# Minibinder variants against a bacterial putative pterin-4-alpha-carbinolamine dehydratase

Target sequence: MIVALSQTEIQGKIRALSGWELTKSKAIQKKFTLSGFKDALTFVNQVGDLAEKFDHHPDIVINYNKVTLTLTTHSAGGLTAKDFDLATHVEKIGKAEDSQA

Starting binder sequence: GKKVEPFDMEAVSFADFAKKVKKNGLEDLLKVFGEEDVKPPKKDDENKTFMFKPFRNGYAVLFMAYEGNNPYLKLKILKTQKEAIKAAQKLLQ

Folding the sequences together gives this model.
């Protein structure tokens, strides 16, 4: 059973993330700007792999080289630990790819 | 939720989107893509916009673009996110 986080929990978890913003729709959102469209698609594929691993899928909007990820747990009517766990792992995608490059 | 069957809706105007979705038995899609999601992208951004959202036990891809001055959209429904991403790549080629 997934339980929506309190405002205090949300504030604490947002503080631990960089660049994610709380939306008016009880979601967290971040826009990633990549160097080009191919890089944006590569990033989205990596996000997709994480979404499958965590069984939690973000809303994804691609606008050329910009990728906007929006996370919320609709069944809980708001943010849960799953949203923040996925966001944390998304932030690690670039670090792993940079290490390989 | 319901099981998804692959579906490919050819280009349609924004005005006709909801009607065509309902006609194809996909009215529950309109709870996933609301009015704020289904609006023409900014033309000046040279932008093709893709939205990928879970839908039933699969994925829905909404592609929005301009042909000249006329905004249009396409809908694809696929069973996996990988298929949805591949479909988006194909639409841009």
């Amino acid at each position: 059973m997934i339980v929506a986080l309190s405002q205090t929990e949300i504030q604490g978890k947002i503080r631990a993330l960089s660049g994610w913003e709380l939306t008016k729709s009880k979601a967290i959102q971040k826009k990633f700007t990549l160097s080009g469209f191919k890089d944006a698609l590569t990033f989205v594929n990596q996000v997709g792999d994480l979404a499958e691993k965590f069984d939690h899928h973000p809303d994804i909007v691609i606008n050329y080289n910009k990728v906007t990820l929006t996370l919320t747990t609709h069944s809980a009517g708001g943010l849960t630990a799953k949203d923040f766990d996925l966001a944390t792992h998304v932030e690690k995608i670039g670090k792993a790819e940079d290490s390989q490059a | 939720g319901k099981k998804v069957e692959p579906f490919d809706m050819e280009a349609v105007s924004f005005a006709d989107f909801a009607k065509k979705v309902k006609k194809n038995g996909l009215e529950d899609l309109l709870k996933v893509f609301g009015e704020e999601d289904v609006k023409p992208p900014k033309k000046d951004d040279e932008n093709k916009t893709f939205m990928f959202k879970p839908f039933r036990n699969g994925y829905a891809v909404l592609f929005m673009a301009y042909e000249g001055n006329n905004p249009y959209l396409k809908l694809k429904i696929l069973k996996t996110q990988k298929e949805a991403i591949k479909a988006a790549q194909k639409l841009l080629q």

All structures and mutation effects here come from computational prediction, not measurement.

## The binder's second strand and third helix

Q: Binder K53, on the second strand, forms a salt bridge with target D59. What does K53->N do?

A: It is expected to reduce affinity, so the starting design remains the incumbent, the best so far. The variant cannot be placed reliably on the target, but a shorter, neutral asparagine presumably gives up the attraction to D59.

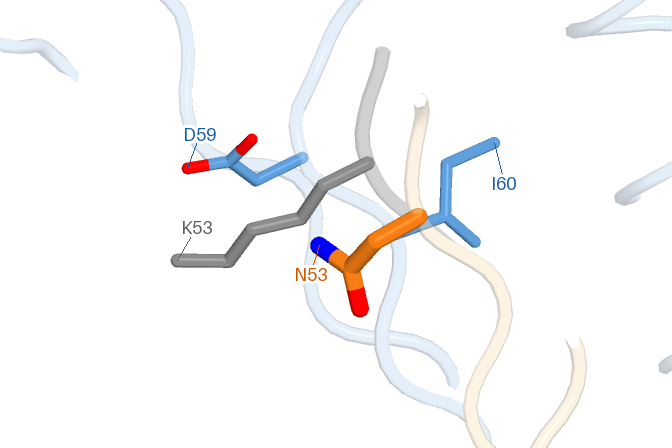
Binder K53->N near target D59 and I60, with the old side chain gray, the new one orange and target residues blue. Each close-up shows one of several predicted models, with close polar atoms joined by dashes; the text follows the consensus of the predictions, so the two can differ.

Q: Binder F52 makes a backbone hydrogen bond with target I60 and rests against target I60 and I62. How does F52->Y fare?

A: The predicted effect is negative, and F52 stays. No dependable pose emerges, though tyrosine's hydroxyl may be unwelcome beside two nonpolar side chains.

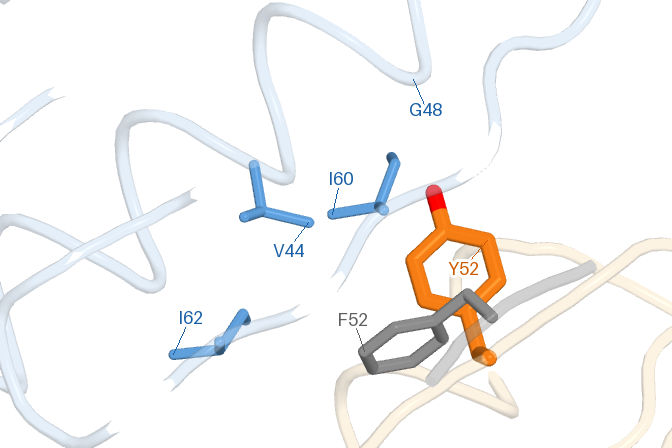
Binder F52->Y with target V44, G48, I60 and I62.

Q: On the third helix, binder K82 only grazes target D49. What follows from K82->H?

A: Predicted affinity is about the same, and the incumbent stands. The variant's placement is uncertain, but so marginal a contact probably contributes little.

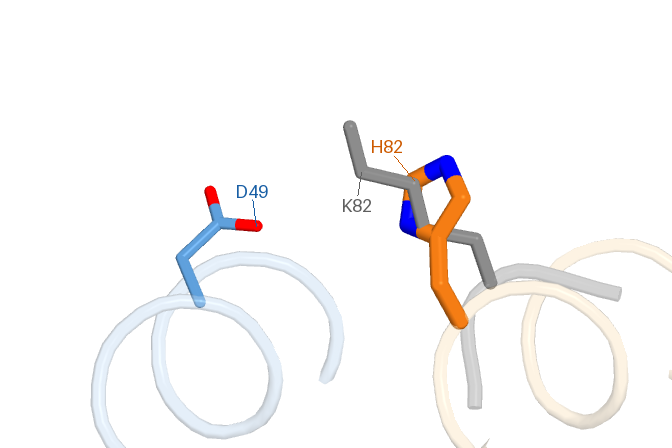
Binder K82->H beside target D49.

Q: This round pairs F52->I with Q89->A. Binder F52 lies against target I60 and I62, and binder Q89 against target L41. What happens?

A: The pair is expected to enhance affinity and becomes the incumbent. Binder I52 keeps the backbone bond to I60 without the ring's packing, while A89 still meets L41. Smaller side chains may let strand and helix settle more comfortably, though this round cannot divide the credit.

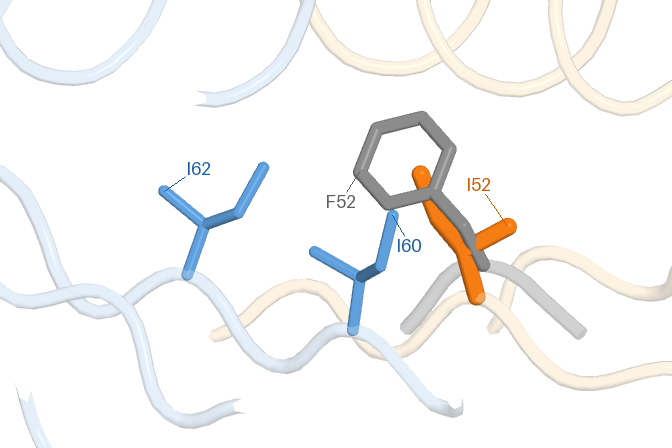
Binder F52->I with target I60 and I62.

Q: Binder I52 bonds to the backbone of target I60. Binder Q81 now touches target H57 and hydrogen-bonds to the backbone of target P58. What about I52->V with Q81->L?

A: The predicted effect is neutral, and neither mutation is kept. Binder V52 holds the backbone bond, while L81 loses glutamine's contacts and lies against target G48. Both changes could be harmless, or they could cancel.

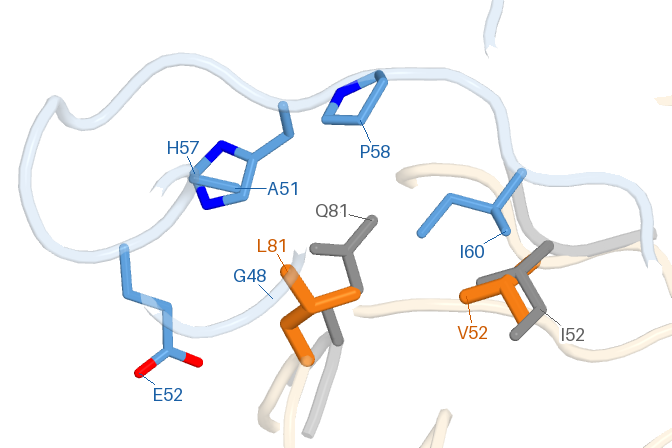
Binder Q81->L and I52->V with target G48, A51, E52, H57, P58 and I60.

Q: And I52->V alone, at the same backbone pairing with target I60?

A: Affinity is expected to fall, so I52 stays. There is no trustworthy pose, but valine may be too small for the space. The comparison suggests that Q81->L offset a loss in the previous round.

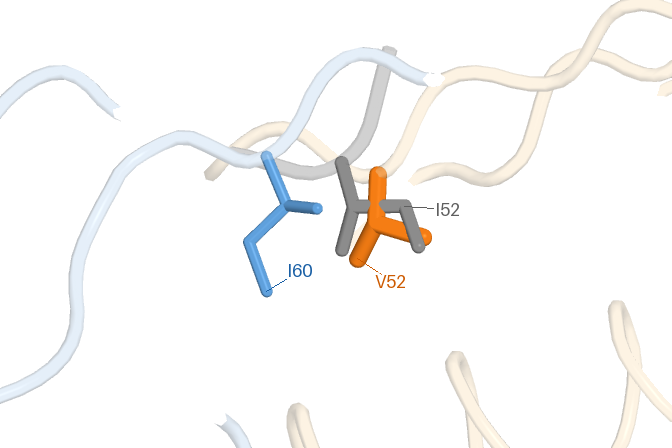
Binder I52->V beside target I60.

Q: What if I52->F restores the ring opposite target I60, with binder A89 left in place?

A: The predicted effect is negative, the pose is unresolved, and the incumbent holds. Isoleucine thus has merit of its own alongside A89. Its size may suit a space that valine underfills and aromatic rings crowd.

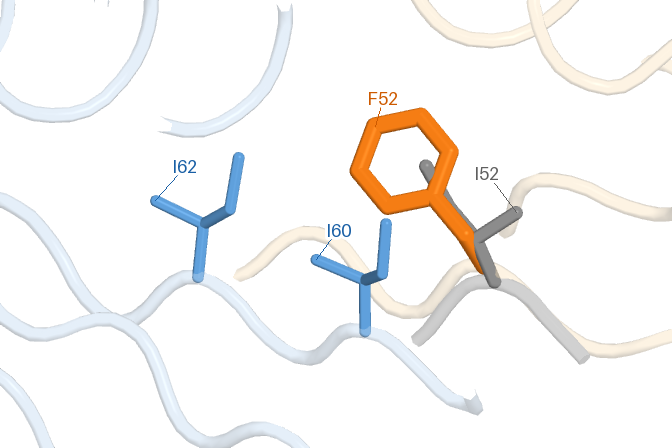
Binder I52->F with target I60 and I62.

Q: Near the end of the helix, binder L92 leans on target F37. Does L92->M change anything?

A: Little change in affinity is expected, and L92 is retained. Methionine also reaches F37, plausibly offering the ring a similar nonpolar surface.

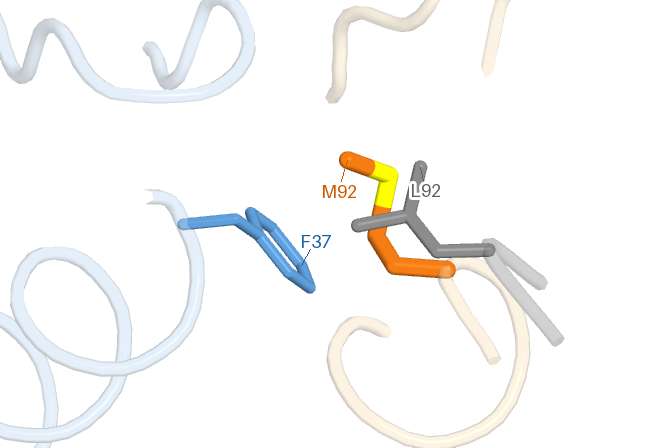
Binder L92->M beside target F37.

## Along the target's strand and its neighbouring residues

Q: In a loop, binder D45 forms a salt bridge with target K66. Binder K53 touches target D59, though without a salt bridge in this incumbent. What do D45->I and K53->N do together?

A: They are expected to reduce affinity sharply and are dropped. No reliable arrangement is found. Removing charges that face opposite charges on the target is a likely cause, but D45->I is never tested alone.

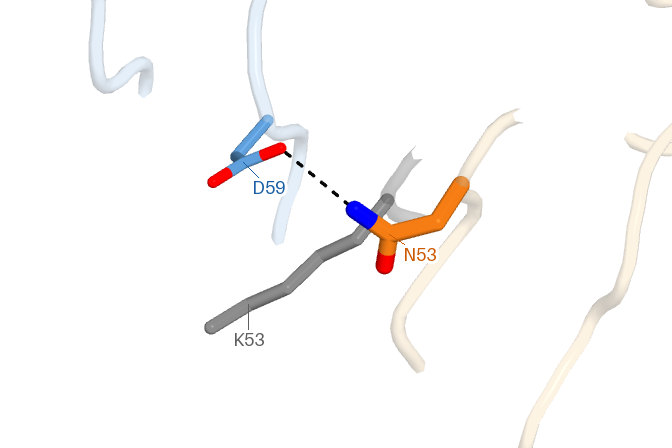
Binder K53->N beside target D59.

Q: Binder F50 pairs its backbone with target I62 and also lies against it, while binder K53 meets target D59. How do F50->E and K53->Y fare?

A: The predicted effect is strongly negative, leaving the incumbent in place. The new contacts are unclear. Putting an acid beside nonpolar I62 could hurt, as could removing the positive charge near D59.

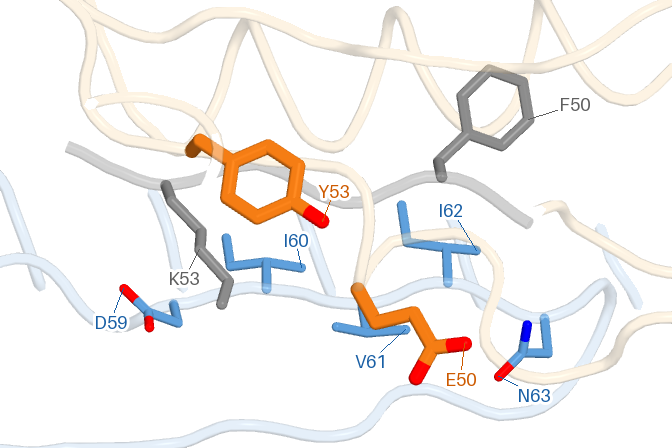
Binder F50->E and K53->Y, laid onto the incumbent's pose, with target D59 through N63.

Q: Suppose only the lysine touching target D59 changes, through K53->L. What then?

A: Lower affinity is predicted, so K53 remains. The pose is uncertain, but leucine, like asparagine, is uncharged, which suggests that D59 favors a positive partner.

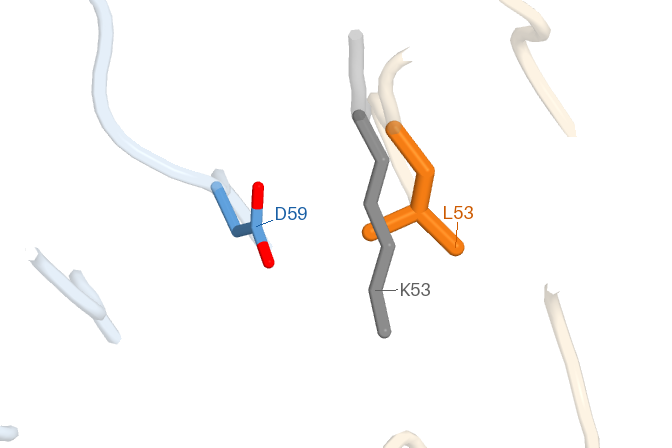
Binder K53->L beside target D59.

Q: Binder M51 sits against target V61, and binder K53 against target D59. What comes of M51->I with K53->R?

A: Predicted affinity holds roughly level, and the incumbent is unchanged. Binder I51 still contacts V61, and R53 forms a salt bridge with D59. Each position keeps its chemical character, which probably explains the tolerance.

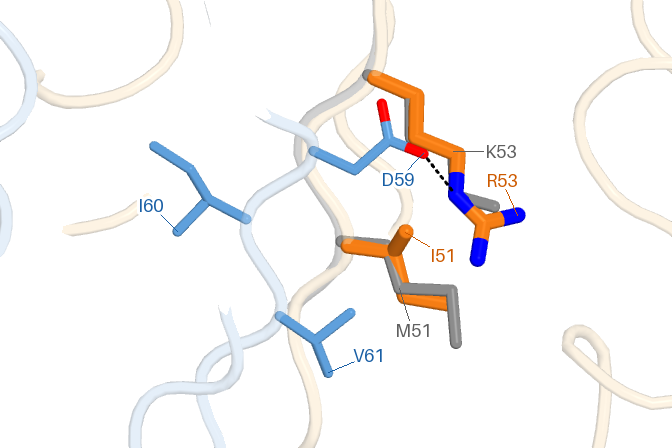
Binder M51->I and K53->R with target D59, I60 and V61.

Q: Binder F50 and I52 make backbone bonds with target I62 and I60 respectively, and F50 also presses against I62. What do F50->G and I52->K bring?

A: A large loss of affinity is expected, and both are discarded. The binder cannot be positioned with confidence. Glycine may loosen the strand, and lysine may bring charge into a nonpolar patch, but their effects cannot be separated.

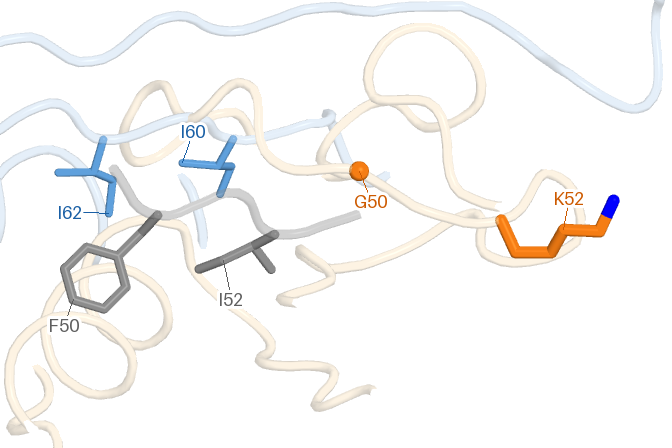
Binder F50->G and I52->K, laid onto the incumbent's pose, with target I60 and I62.

Q: On the third strand, binder Y59 touches and hydrogen-bonds to target H57. Binder A89 meets target L41. What about Y59->W with A89->V?

A: The prediction hardly moves, so neither is carried forward. Binder W59 contacts H57 without the hydrogen bond, V89 stays against L41, and binder I85 gains a contact with target I60. Small gains and losses may balance.

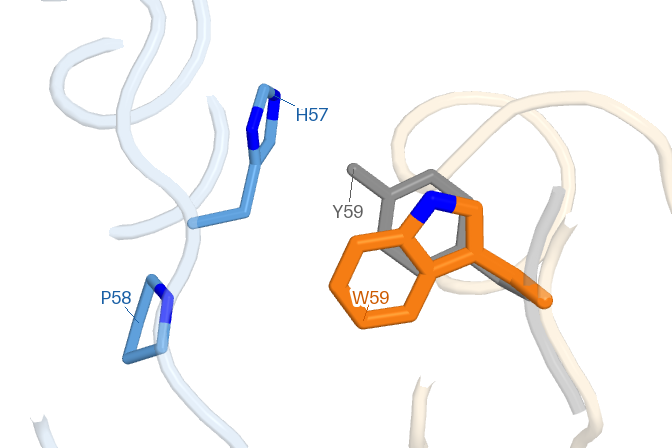
Binder Y59->W with target H57 and P58.

Q: Binder F50 has both a backbone bond and a packing contact with target I62. What does F50->A do?

A: It is expected to enhance affinity greatly and becomes the incumbent. Binder A50 keeps the backbone bond, and binder L92 now reaches I62. The ring may have obstructed the helix, and alanine would clear that space without glycine's flexibility or glutamate's charge.

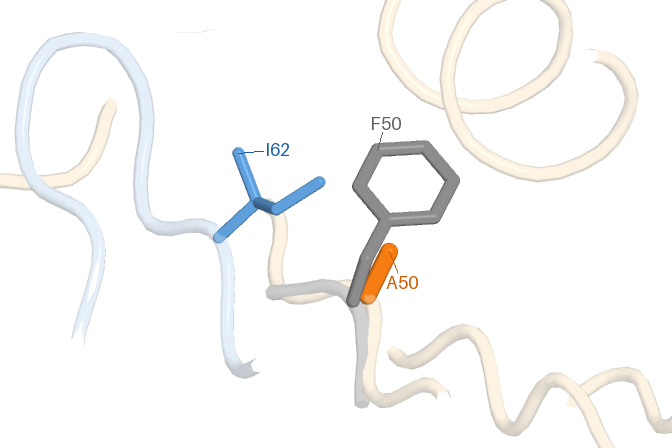
Binder F50->A beside target I62.

## Around target F37, H57 and Y64

Q: Binder L92 now touches both F37 and I62 on the target. How does L92->I compare?

A: The predicted effect is negative, and leucine stays. Isoleucine meets the same residues, so the contacts do not explain the loss. Its branching near the backbone may suit the helix less well.

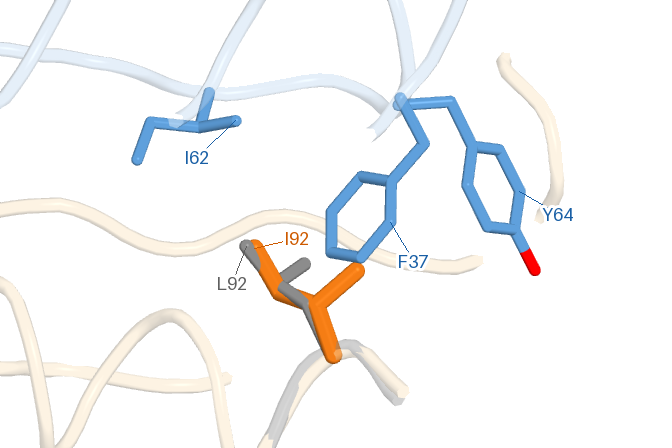
Binder L92->I with target F37, I62 and Y64.

Q: Binder Y59 rests against target H57 and hydrogen-bonds to it. What happens when Y59->F removes the hydroxyl?

A: The predicted effect is positive, making this the incumbent. Binder F59 still contacts H57, while binder Q81 gains hydrogen bonds to target E52 and the backbone of target G48. The more compact side chain may leave Q81 room to reach these partners.

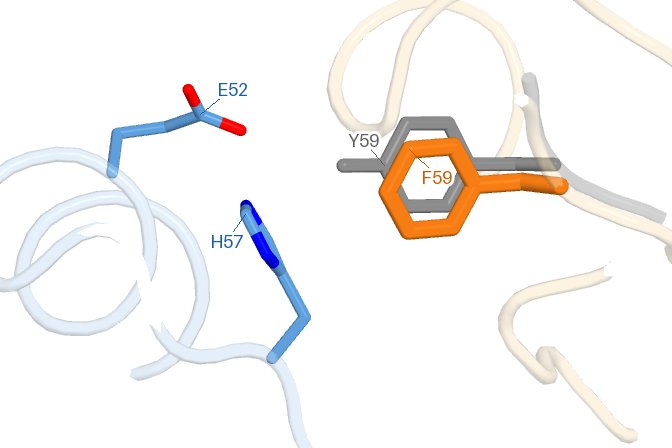
Binder Y59->F with target E52 and H57.

Q: In a loop, binder E46 lies against target Y64. What does the charge reversal E46->K do?

A: Essentially no change in affinity is expected, and E46 stays. Lysine also touches Y64, suggesting that this contact depends little on charge.

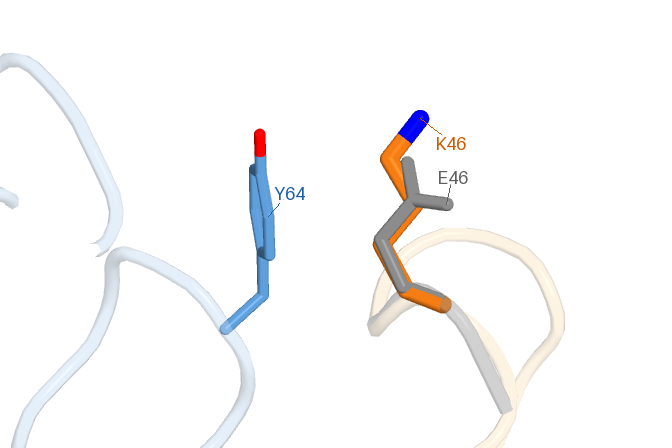
Binder E46->K beside target Y64.

## The whole interface

The best design overall carries F50->A, F52->I, Y59->F and Q89->A. Its interface is modelled with confidence, and its predicted affinity is far above that of the start.

Final binder sequence: GKKVEPFDMEAVSFADFAKKVKKNGLEDLLKVFGEEDVKPPKKDDENKTAMIKPFRNGFAVLFMAYEGNNPYLKLKILKTQKEAIKAAAKLLQ

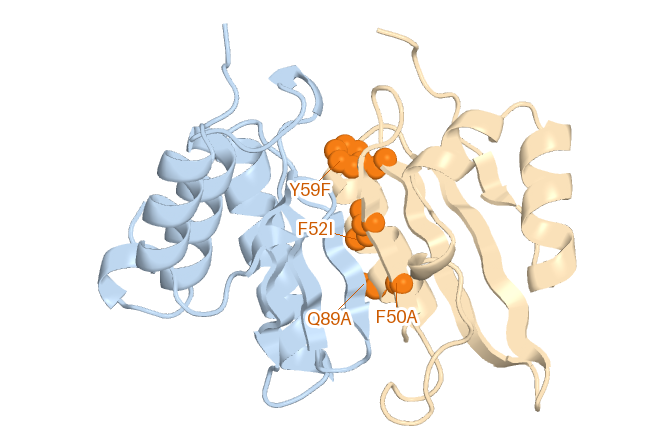
The final complex, with the target pale blue, the binder pale orange and side chains that differ from the start as orange spheres.

The predictions favor a binder strand whose positions 50 and 52 pair with the backbone of target I62 and I60. Alanine does best at 50 and isoleucine at 52, among the residues tried. Alongside them, the favored pattern has a nonpolar side chain at 51 for target V61 and a positive one at 53 for target D59. An acid at 45, facing target K66, may also help.

On the binder's helix, I85, A89 and L92 cover target V44, L41, F37 and I62, while binder Q81 bonds to target G48 and E52. Phenylalanine is preferred to tyrosine at binder position 59, against target H57.

The predictions argue against aromatic bulk at binder positions 50 and 52, valine alone at 52, uncharged residues at 53 and isoleucine at 92. Glutamate or glycine at 50 and lysine at 52 also look risky, though they appear only in paired mutations.